An aspartate set between a methionine and an arginine stands out on this site, a negative charge among hydrophobic side chains and open stretches of loop backbone. The target is a helix-turn-helix protein from Lactobacillales, and the binder is a helical minibinder of 92 residues. All structures and effects on binding here come from computer modelling, and none has been measured.

Target sequence: MPIDQMMTLKSLRVRIGMTQQAVANEIGVDRQTIGRWEKDSSSMPVKFMYSFSKLYKYPMDRIFFGDSIALSDKIK

Starting binder sequence: MSAREELERIERIIDEFAEKNGHLKPHILEFKKIFTPFILKEIEKDPNLTAEEVKILFRAMLIRFVQEKFKHNKMYEYVMELARELVRLVRQ

Backbone model:
């Protein structure tokens, strides 16, 4: 699976129709934390990678965990 | 099996995998140098950490490592498939 075909945390949330608040309630963090992680999850504690994989029912290795903005800017 | 015993088992599996995949051995061993100290700290923080939780952390940390090191590398899919194989070995 090429990295450009991976799903981001935001894409998966929007795809299943959940709000950031609803995800925050399920994950056990505040909504602002979800917003930060959707922009850049590189500092997210690794245990939450499993939590999102379970919540979104999507394979962990097909979810991009990192700086989503920097990923789109890395065109070389 | 305790978390420490599981860590030792995973380390042996990583070492064997590095020998079988010599073209990526430096990266595999680099991951091990990140993983082992992290788990030792987690064991100190949580005496009830389970072997199953160590395996979950292994998978998560390996995926993040591959994503960060190889995200712009044309061999990304190959390296991630090797990572999946390593995860399968650890889950056995």
């Amino acid at each position: 699976m090429p990295i450009d075909q991976m799903m981001t945390l935001k894409s998966l949330r929007v795809r299943i129709g959940m709000t950031q608040q609803a995800v925050a309630n399920e994950i056990g963090v505040d909504r602002q934390t979800i917003g930060r992680w959707e922009k850049d999850s590189s500092s997210m504690p690794v245990k939450f990678m499993y939590s999102f994989s379970k919540l979104y029912k999507y394979p962990m290795d097909r979810i991009f965990f990192g700086d989503s903005i920097a990923l789109s800017d890395k065109i070389k | 099996m305790s978390a420490r015993e599981e860590l030792e088992r995973i380390e042996r599996i990583i070492d064997e995998f590095a020998e079988k995949n010599g073209h990526l051995k430096p990266h595999i061993l680099e991951f091990k140098k990140i993983f082992t100290p992290f788990i030792l700290k987690e064991i100190e923080k949580d005496p009830n950490l389970t072997a199953e939780e160590v395996k979950i952390l292994f998978r998560a940390m390996l995926i993040r490592f591959v994503q960060e090191k190889f995200k712009h590398n044309k061999m990304y899919e190959y390296v991630m498939e090797l990572a999946r194989e390593l995860v399968r070995l650890v889950r056995q």

The starting design, which is the current lead as the trials begin, lays helix 3 across target V46, M49, Y50 and M60. Its helix 4 reaches the target's N-terminus and that aspartate, D61.

Trial 1 makes R84->Y in binder helix 4, where the arginine rests against target D61 and forms a salt bridge with it. The variant ranks lower than the start. It has no reliable modelled placement, but a tyrosine cannot supply a positive charge, so the loss of the ion pair is a likely cause.

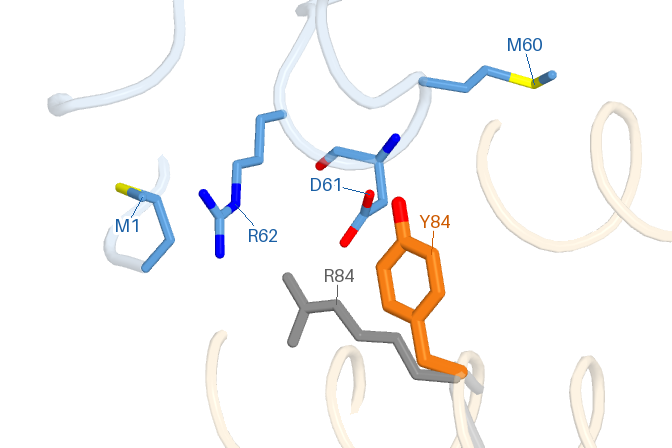
R84->Y laid onto the starting pose, with the old side chain in gray, the new one in orange, and target M1, M60, D61 and R62 in blue. Dashes in these pictures mark polar contacts in a single prediction; a bond that most other predictions lack is treated as absent in the text.

Trial 2 moves to binder helix 3 with R64->Y. This arginine hydrogen bonds to the backbone of target S42 and M44 and lies against V46 and M49. Predicted affinity is lower, and the way the chains meet becomes uncertain. A rigid ring probably cannot mimic a long, flexible side chain that ends in several hydrogen bond donors.

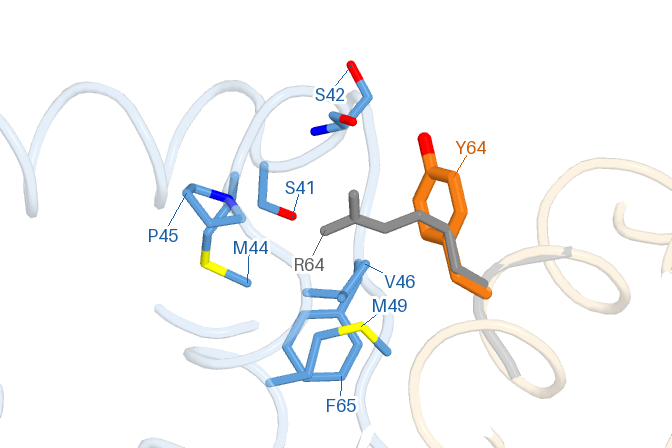
R64->Y overlaid on the starting pose, near target S42, M44, V46 and M49.

In trial 3, R64->N puts a small polar residue in place of the same backbone-binding arginine. This is expected to be a weaker binder. No dependable pose emerges, though asparagine may simply be too short to deliver its hydrogen bonds to the target loop.

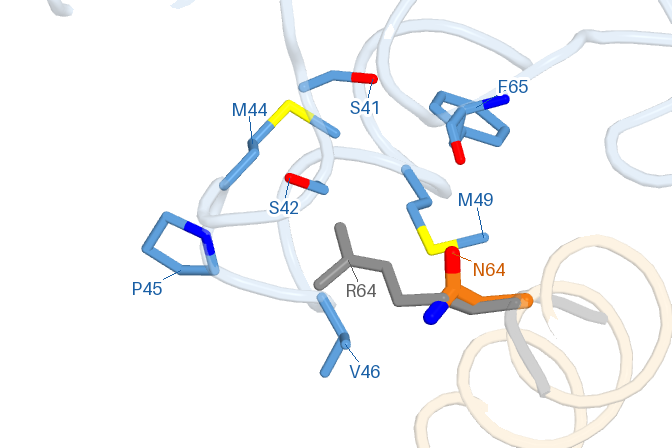
R64->N overlaid on the starting pose, beside target S41, S42, M44 and P45.

Binder K71, in the loop after helix 3, only grazes target I3. Trial 4 reverses its charge with K71->E, and the design ranks lower. The new complex is too uncertain to interpret, and so faint an original contact does not explain the drop.

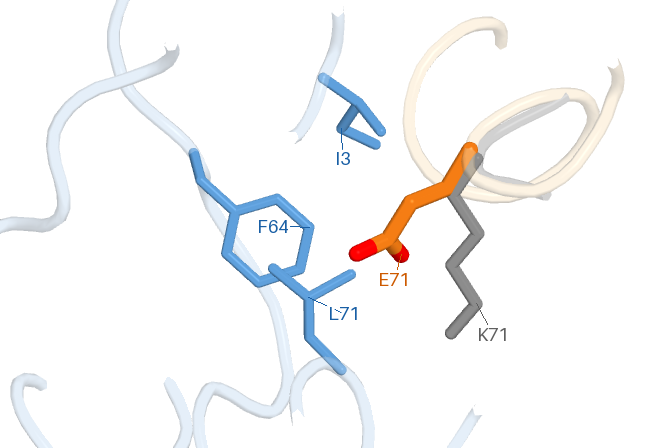
K71->E overlaid on the starting pose, with target I3, F64 and L71.

Trial 5 tries E77->K in binder helix 4, where the glutamate hydrogen bonds to the backbone of target M1 and touches M1 and P2. Predicted affinity is about the same, so the mutation is not kept. The lysine's contacts cannot be assigned with confidence, but the result suggests that the glutamate contributes little.

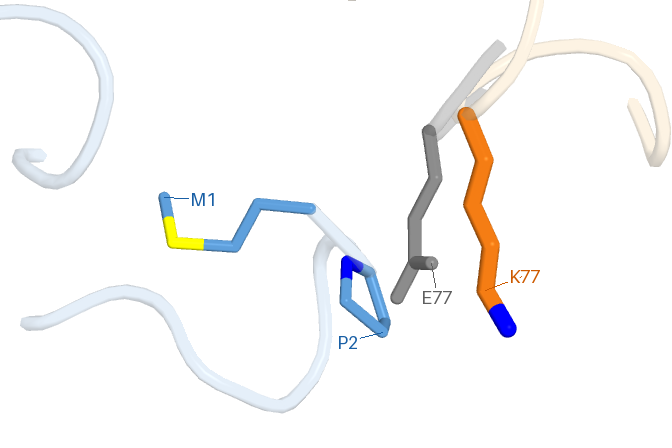
E77->K next to target M1 and P2.

Trial 6 makes H72->R at a binder loop residue that leans on target K74. The ranking is essentially unchanged, and the start remains the current lead. Placing an arginine near a lysine might be expected to cause repulsion, but without a trustworthy pose there is no telling whether the two charges meet.

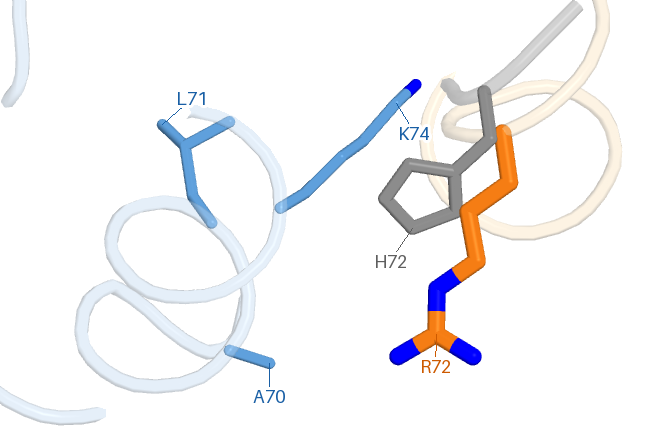
H72->R with target A70, L71 and K74.

In trial 7, A60->S adds a hydroxyl to a binder helix 3 residue tucked against target V46 and M49. Predicted affinity is lower, with no well-defined arrangement of the complex. The likely cost is burying a polar group among hydrophobic side chains, and serine also favors a helix less than alanine does.

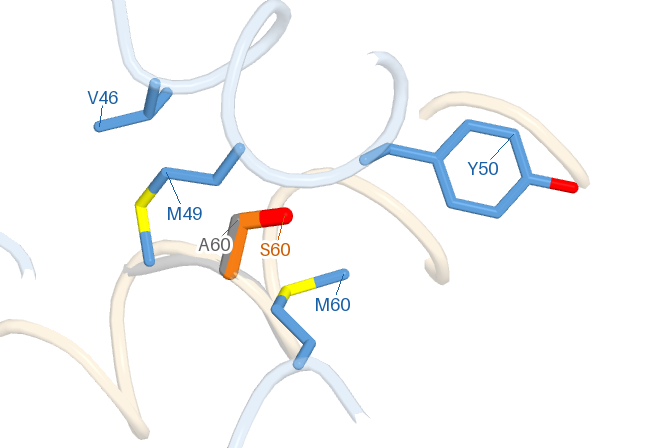
A60->S overlaid on the starting pose, among target V46, M49, Y50 and M60.

Trial 8 combines R64->M and Y76->S. The binder's arginine holds the backbone of target S42 and M44, while its helix 4 tyrosine touches target I3. The pair ranks lower, and its placement is unresolved. Methionine keeps a long nonpolar chain but cannot donate side-chain hydrogen bonds, which fits the earlier results at this position, although losing the tyrosine could also matter.

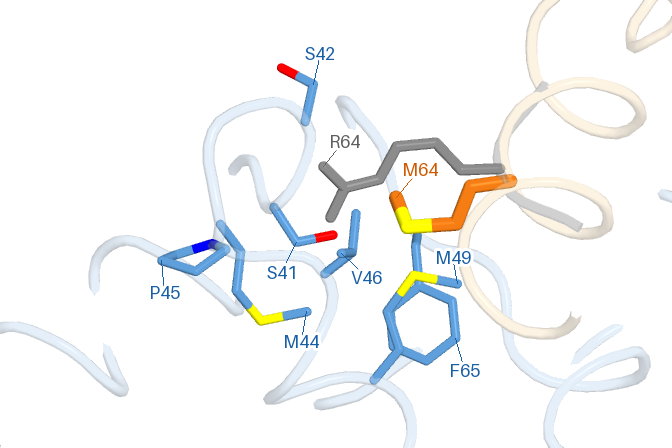
R64->M overlaid on the starting pose, near target S42, M44, V46 and M49.

Trial 9 reverses a charge in binder helix 3 with R59->E, where the arginine lies against target M60. The variant is expected to be a far stronger binder and becomes the current lead, so E59 is carried forward. The glutamate touches the same methionine, which means the contacts alone do not explain the gain. One possibility is that less positive charge on the binder suits a target with more basic than acidic residues. Since K71->E ranks lower, however, any such effect would have to depend on position.

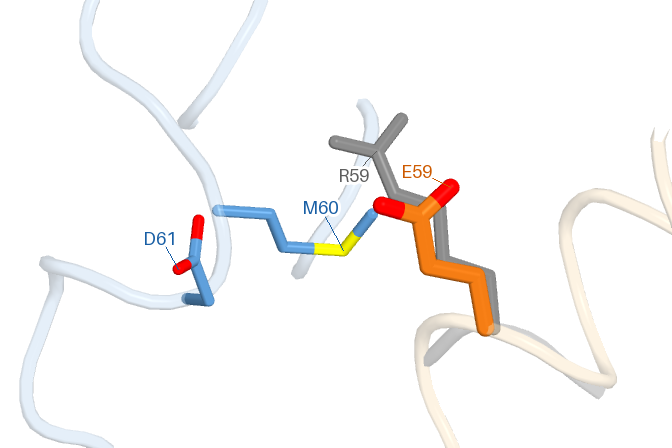
R59->E beside target M60 and D61.

Trial 10 applies R64->Y to this new lead, in which the arginine hydrogen bonds to the backbone of target S41 and M44 and still contacts V46 and M49. Predicted affinity is far lower, and the binder no longer has a convincing placement. Tyrosine thus fares poorly in both backgrounds, probably because it cannot reproduce the arginine's hold on the loop.

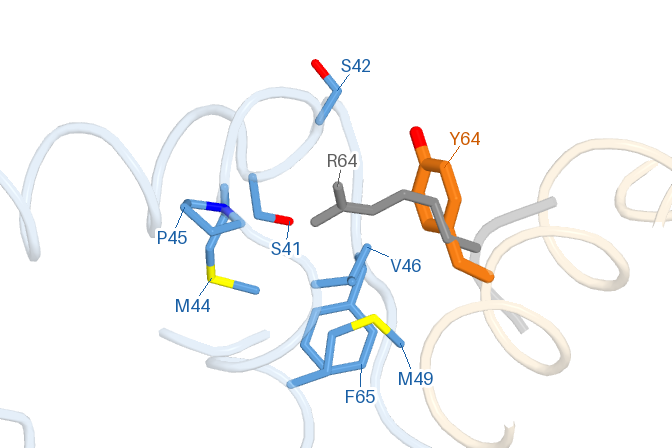
R64->Y with target S41, M44, V46 and M49.

In the current lead, binder E77 hydrogen bonds to the backbone of target M1 and I3. Trial 11 makes E77->V, which ranks about level and is not adopted. Valine gives up those bonds and rests on target P2 instead. Chain ends are often mobile and well solvated, so hydrogen bonds to this one may be worth little, as E77->K also suggests.

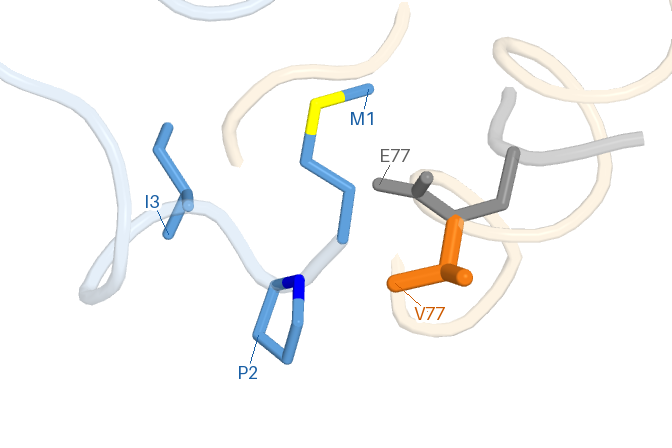
E77->V near target M1, P2 and I3.

Trial 12 pairs I56->S, at a binder helix 3 residue that sits against target Y50, with E77->Y, at the glutamate bonded to the target's N-terminus. The design ranks far lower. Serine hardly reaches Y50, and the new tyrosine lies on target P2. Elsewhere, binder R64 loses its bond to target S41, and binder Y76 loses contact with target I3. Because position 77 tolerates lysine and valine, the lost hydrophobic cover over Y50 is the likelier cause, but neither mutation is tested alone.

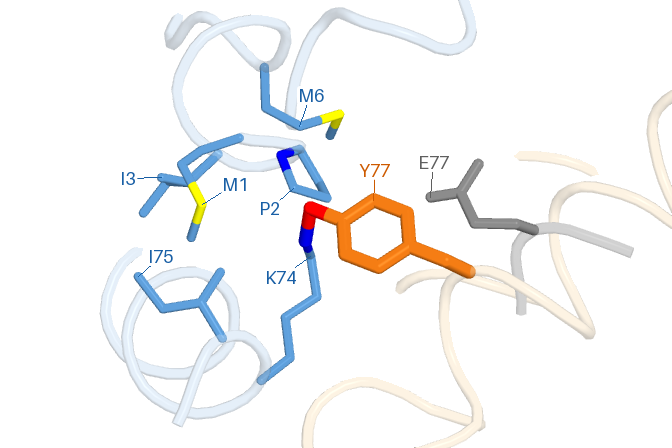
E77->Y with target M1, P2, I3, M6, K74 and I75.

Binder I63 sits in helix 3 against target M49, M60 and D61, and trial 13 changes it with I63->N. This is expected to be a much weaker binder, and no credible pose is found. Asparagine is similar in size to isoleucine, so the probable trouble is its polarity: the amide would have to shed water next to two methionines that offer little hydrogen bonding in return.

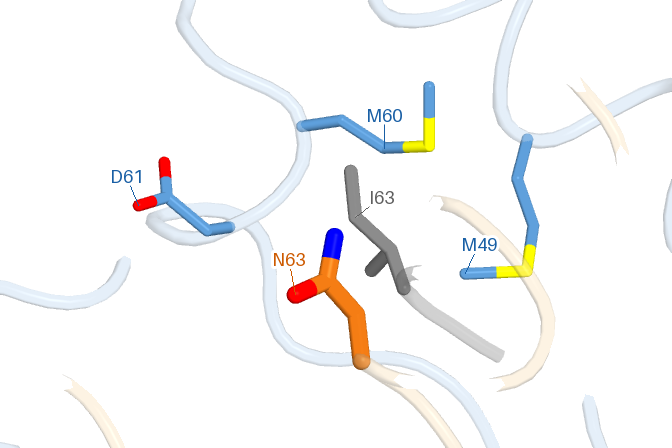
I63->N against target M49, M60 and D61.

Trial 14 makes M61->F and R64->Q together in binder helix 3. Both original residues touch target V46, and the arginine also contacts target M49 and the backbone of S41 and M44. Predicted affinity is lower. The binder takes up a different pose, with F61 against target V46 and K47, and Q64 touching target V46 and hydrogen bonding to the backbone of M44 and V46. Glutamine can therefore reach backbone in the model, but its shorter length or the bulkier ring nearby may force a less favorable fit. Their effects cannot be separated.

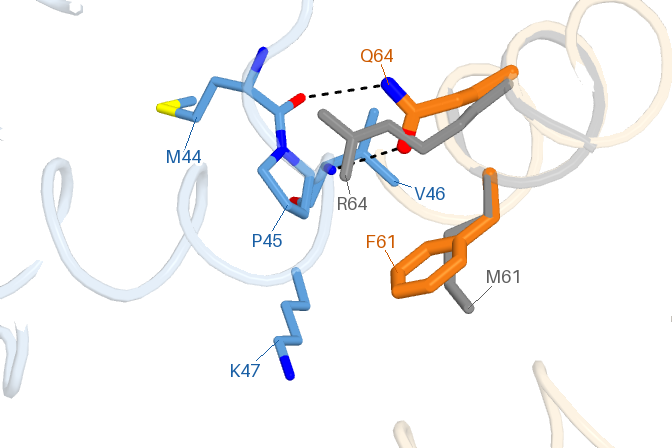
R64->Q and M61->F, with the old binder laid onto the new pose, near target M44, P45, V46 and K47.

Trial 15 brings R84->Y to the current lead, replacing the arginine that pairs with target D61. The variant ranks far lower and cannot be placed reliably. Together with trial 1, this points to the salt bridge as an anchor that a neutral aromatic residue does not replace.

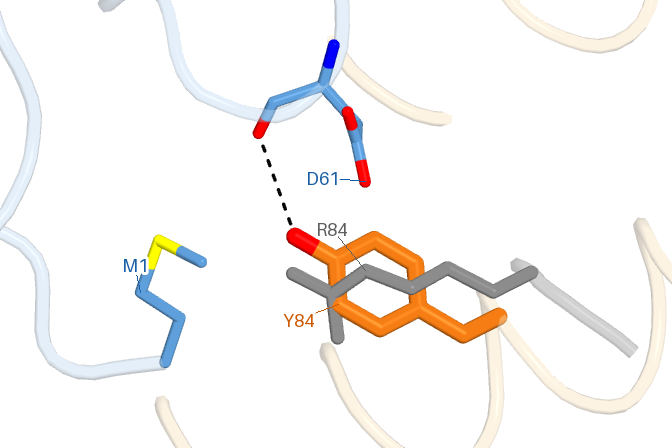
R84->Y with target M1 and D61.

Trial 16 combines I63->G and F70->V in binder helix 3. The isoleucine contacts target M49, M60 and D61, whereas the phenylalanine has no consistent contact with the target. Predicted affinity is much lower, and the geometry of the complex is unclear. Glycine removes the side chain and tends to loosen a helix, so the result agrees with I63->N in suggesting a need for hydrophobic bulk. The valine might also disturb the binder's own fold.

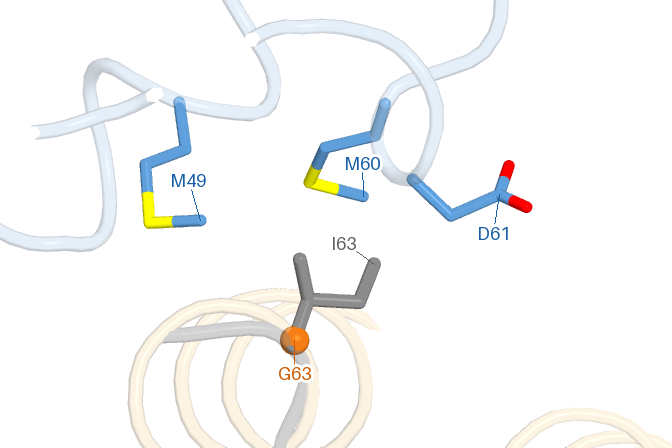
I63->G overlaid on the current lead's pose, with target M49, M60 and D61.

Trial 17 makes L57->D and K71->F. In the current lead, binder L57 in helix 3 touches target K47, and binder K71 in the loop has a backbone hydrogen bond to target K74. The variant is expected to be a stronger binder, and both mutations are kept. The aspartate only brushes target V46, while the phenylalanine settles against target M6, F64 and L71. In exchange, binder R64 no longer touches target V46, and binder Y76 leaves target I3 and M6. Covering a hydrophobic patch with an aromatic ring is a plausible source of the gain. Both mutations also make the binder less positive, though, and neither can be credited on its own.

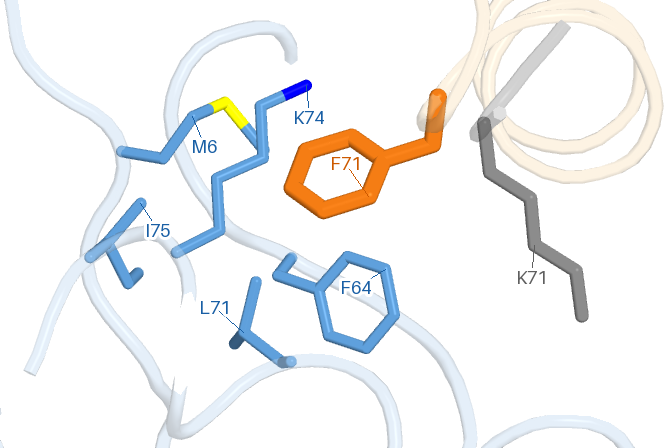
K71->F among target M6, F64, L71, K74 and I75.

That design is the best overall. It carries R59->E, L57->D and K71->F, ranks far higher than the start, and has a confidently modelled interface.

Final binder sequence: MSAREELERIERIIDEFAEKNGHLKPHILEFKKIFTPFILKEIEKDPNLTAEEVKIDFEAMLIRFVQEKFFHNKMYEYVMELARELVRLVRQ

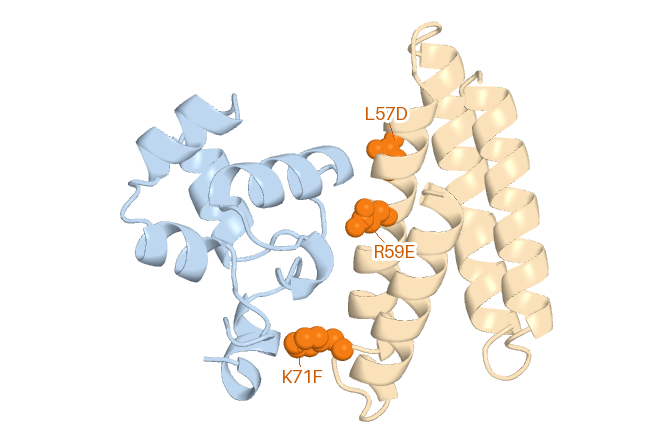
The whole final complex, with the target in pale blue, the binder in pale orange, and side chains that differ from the start as orange spheres.

Against this target, the predictions favor a helix with a nonpolar face. Binder I56 covers target Y50, binder A60 fits against target M49, and binder I63 meets target M49, M60 and D61. Binder F38 and M61 complete the face at target V46. Polar residues or glycine at binder positions 56, 60 and 63 appear only in lower-ranked variants, with the clearest evidence at 60 and 63, where single mutations are tested.

Around that face, the predictions favor two binder arginines: R64 to hydrogen bond with the backbone of target S41 and M44, and R84 to pair with target D61, even with the like charge of target R62 close by. Binder Q67 adds hydrogen bonds to the backbone of target I63 and F65, though no trial tests it. On the binder, glutamate is strongly preferred to arginine at 59, phenylalanine at 71 is favored in combination with aspartate at 57, and position 77 appears tolerant. For higher predicted affinity, keep those preferred residues, and avoid trading either arginine for a neutral side chain or making the central face smaller or more polar.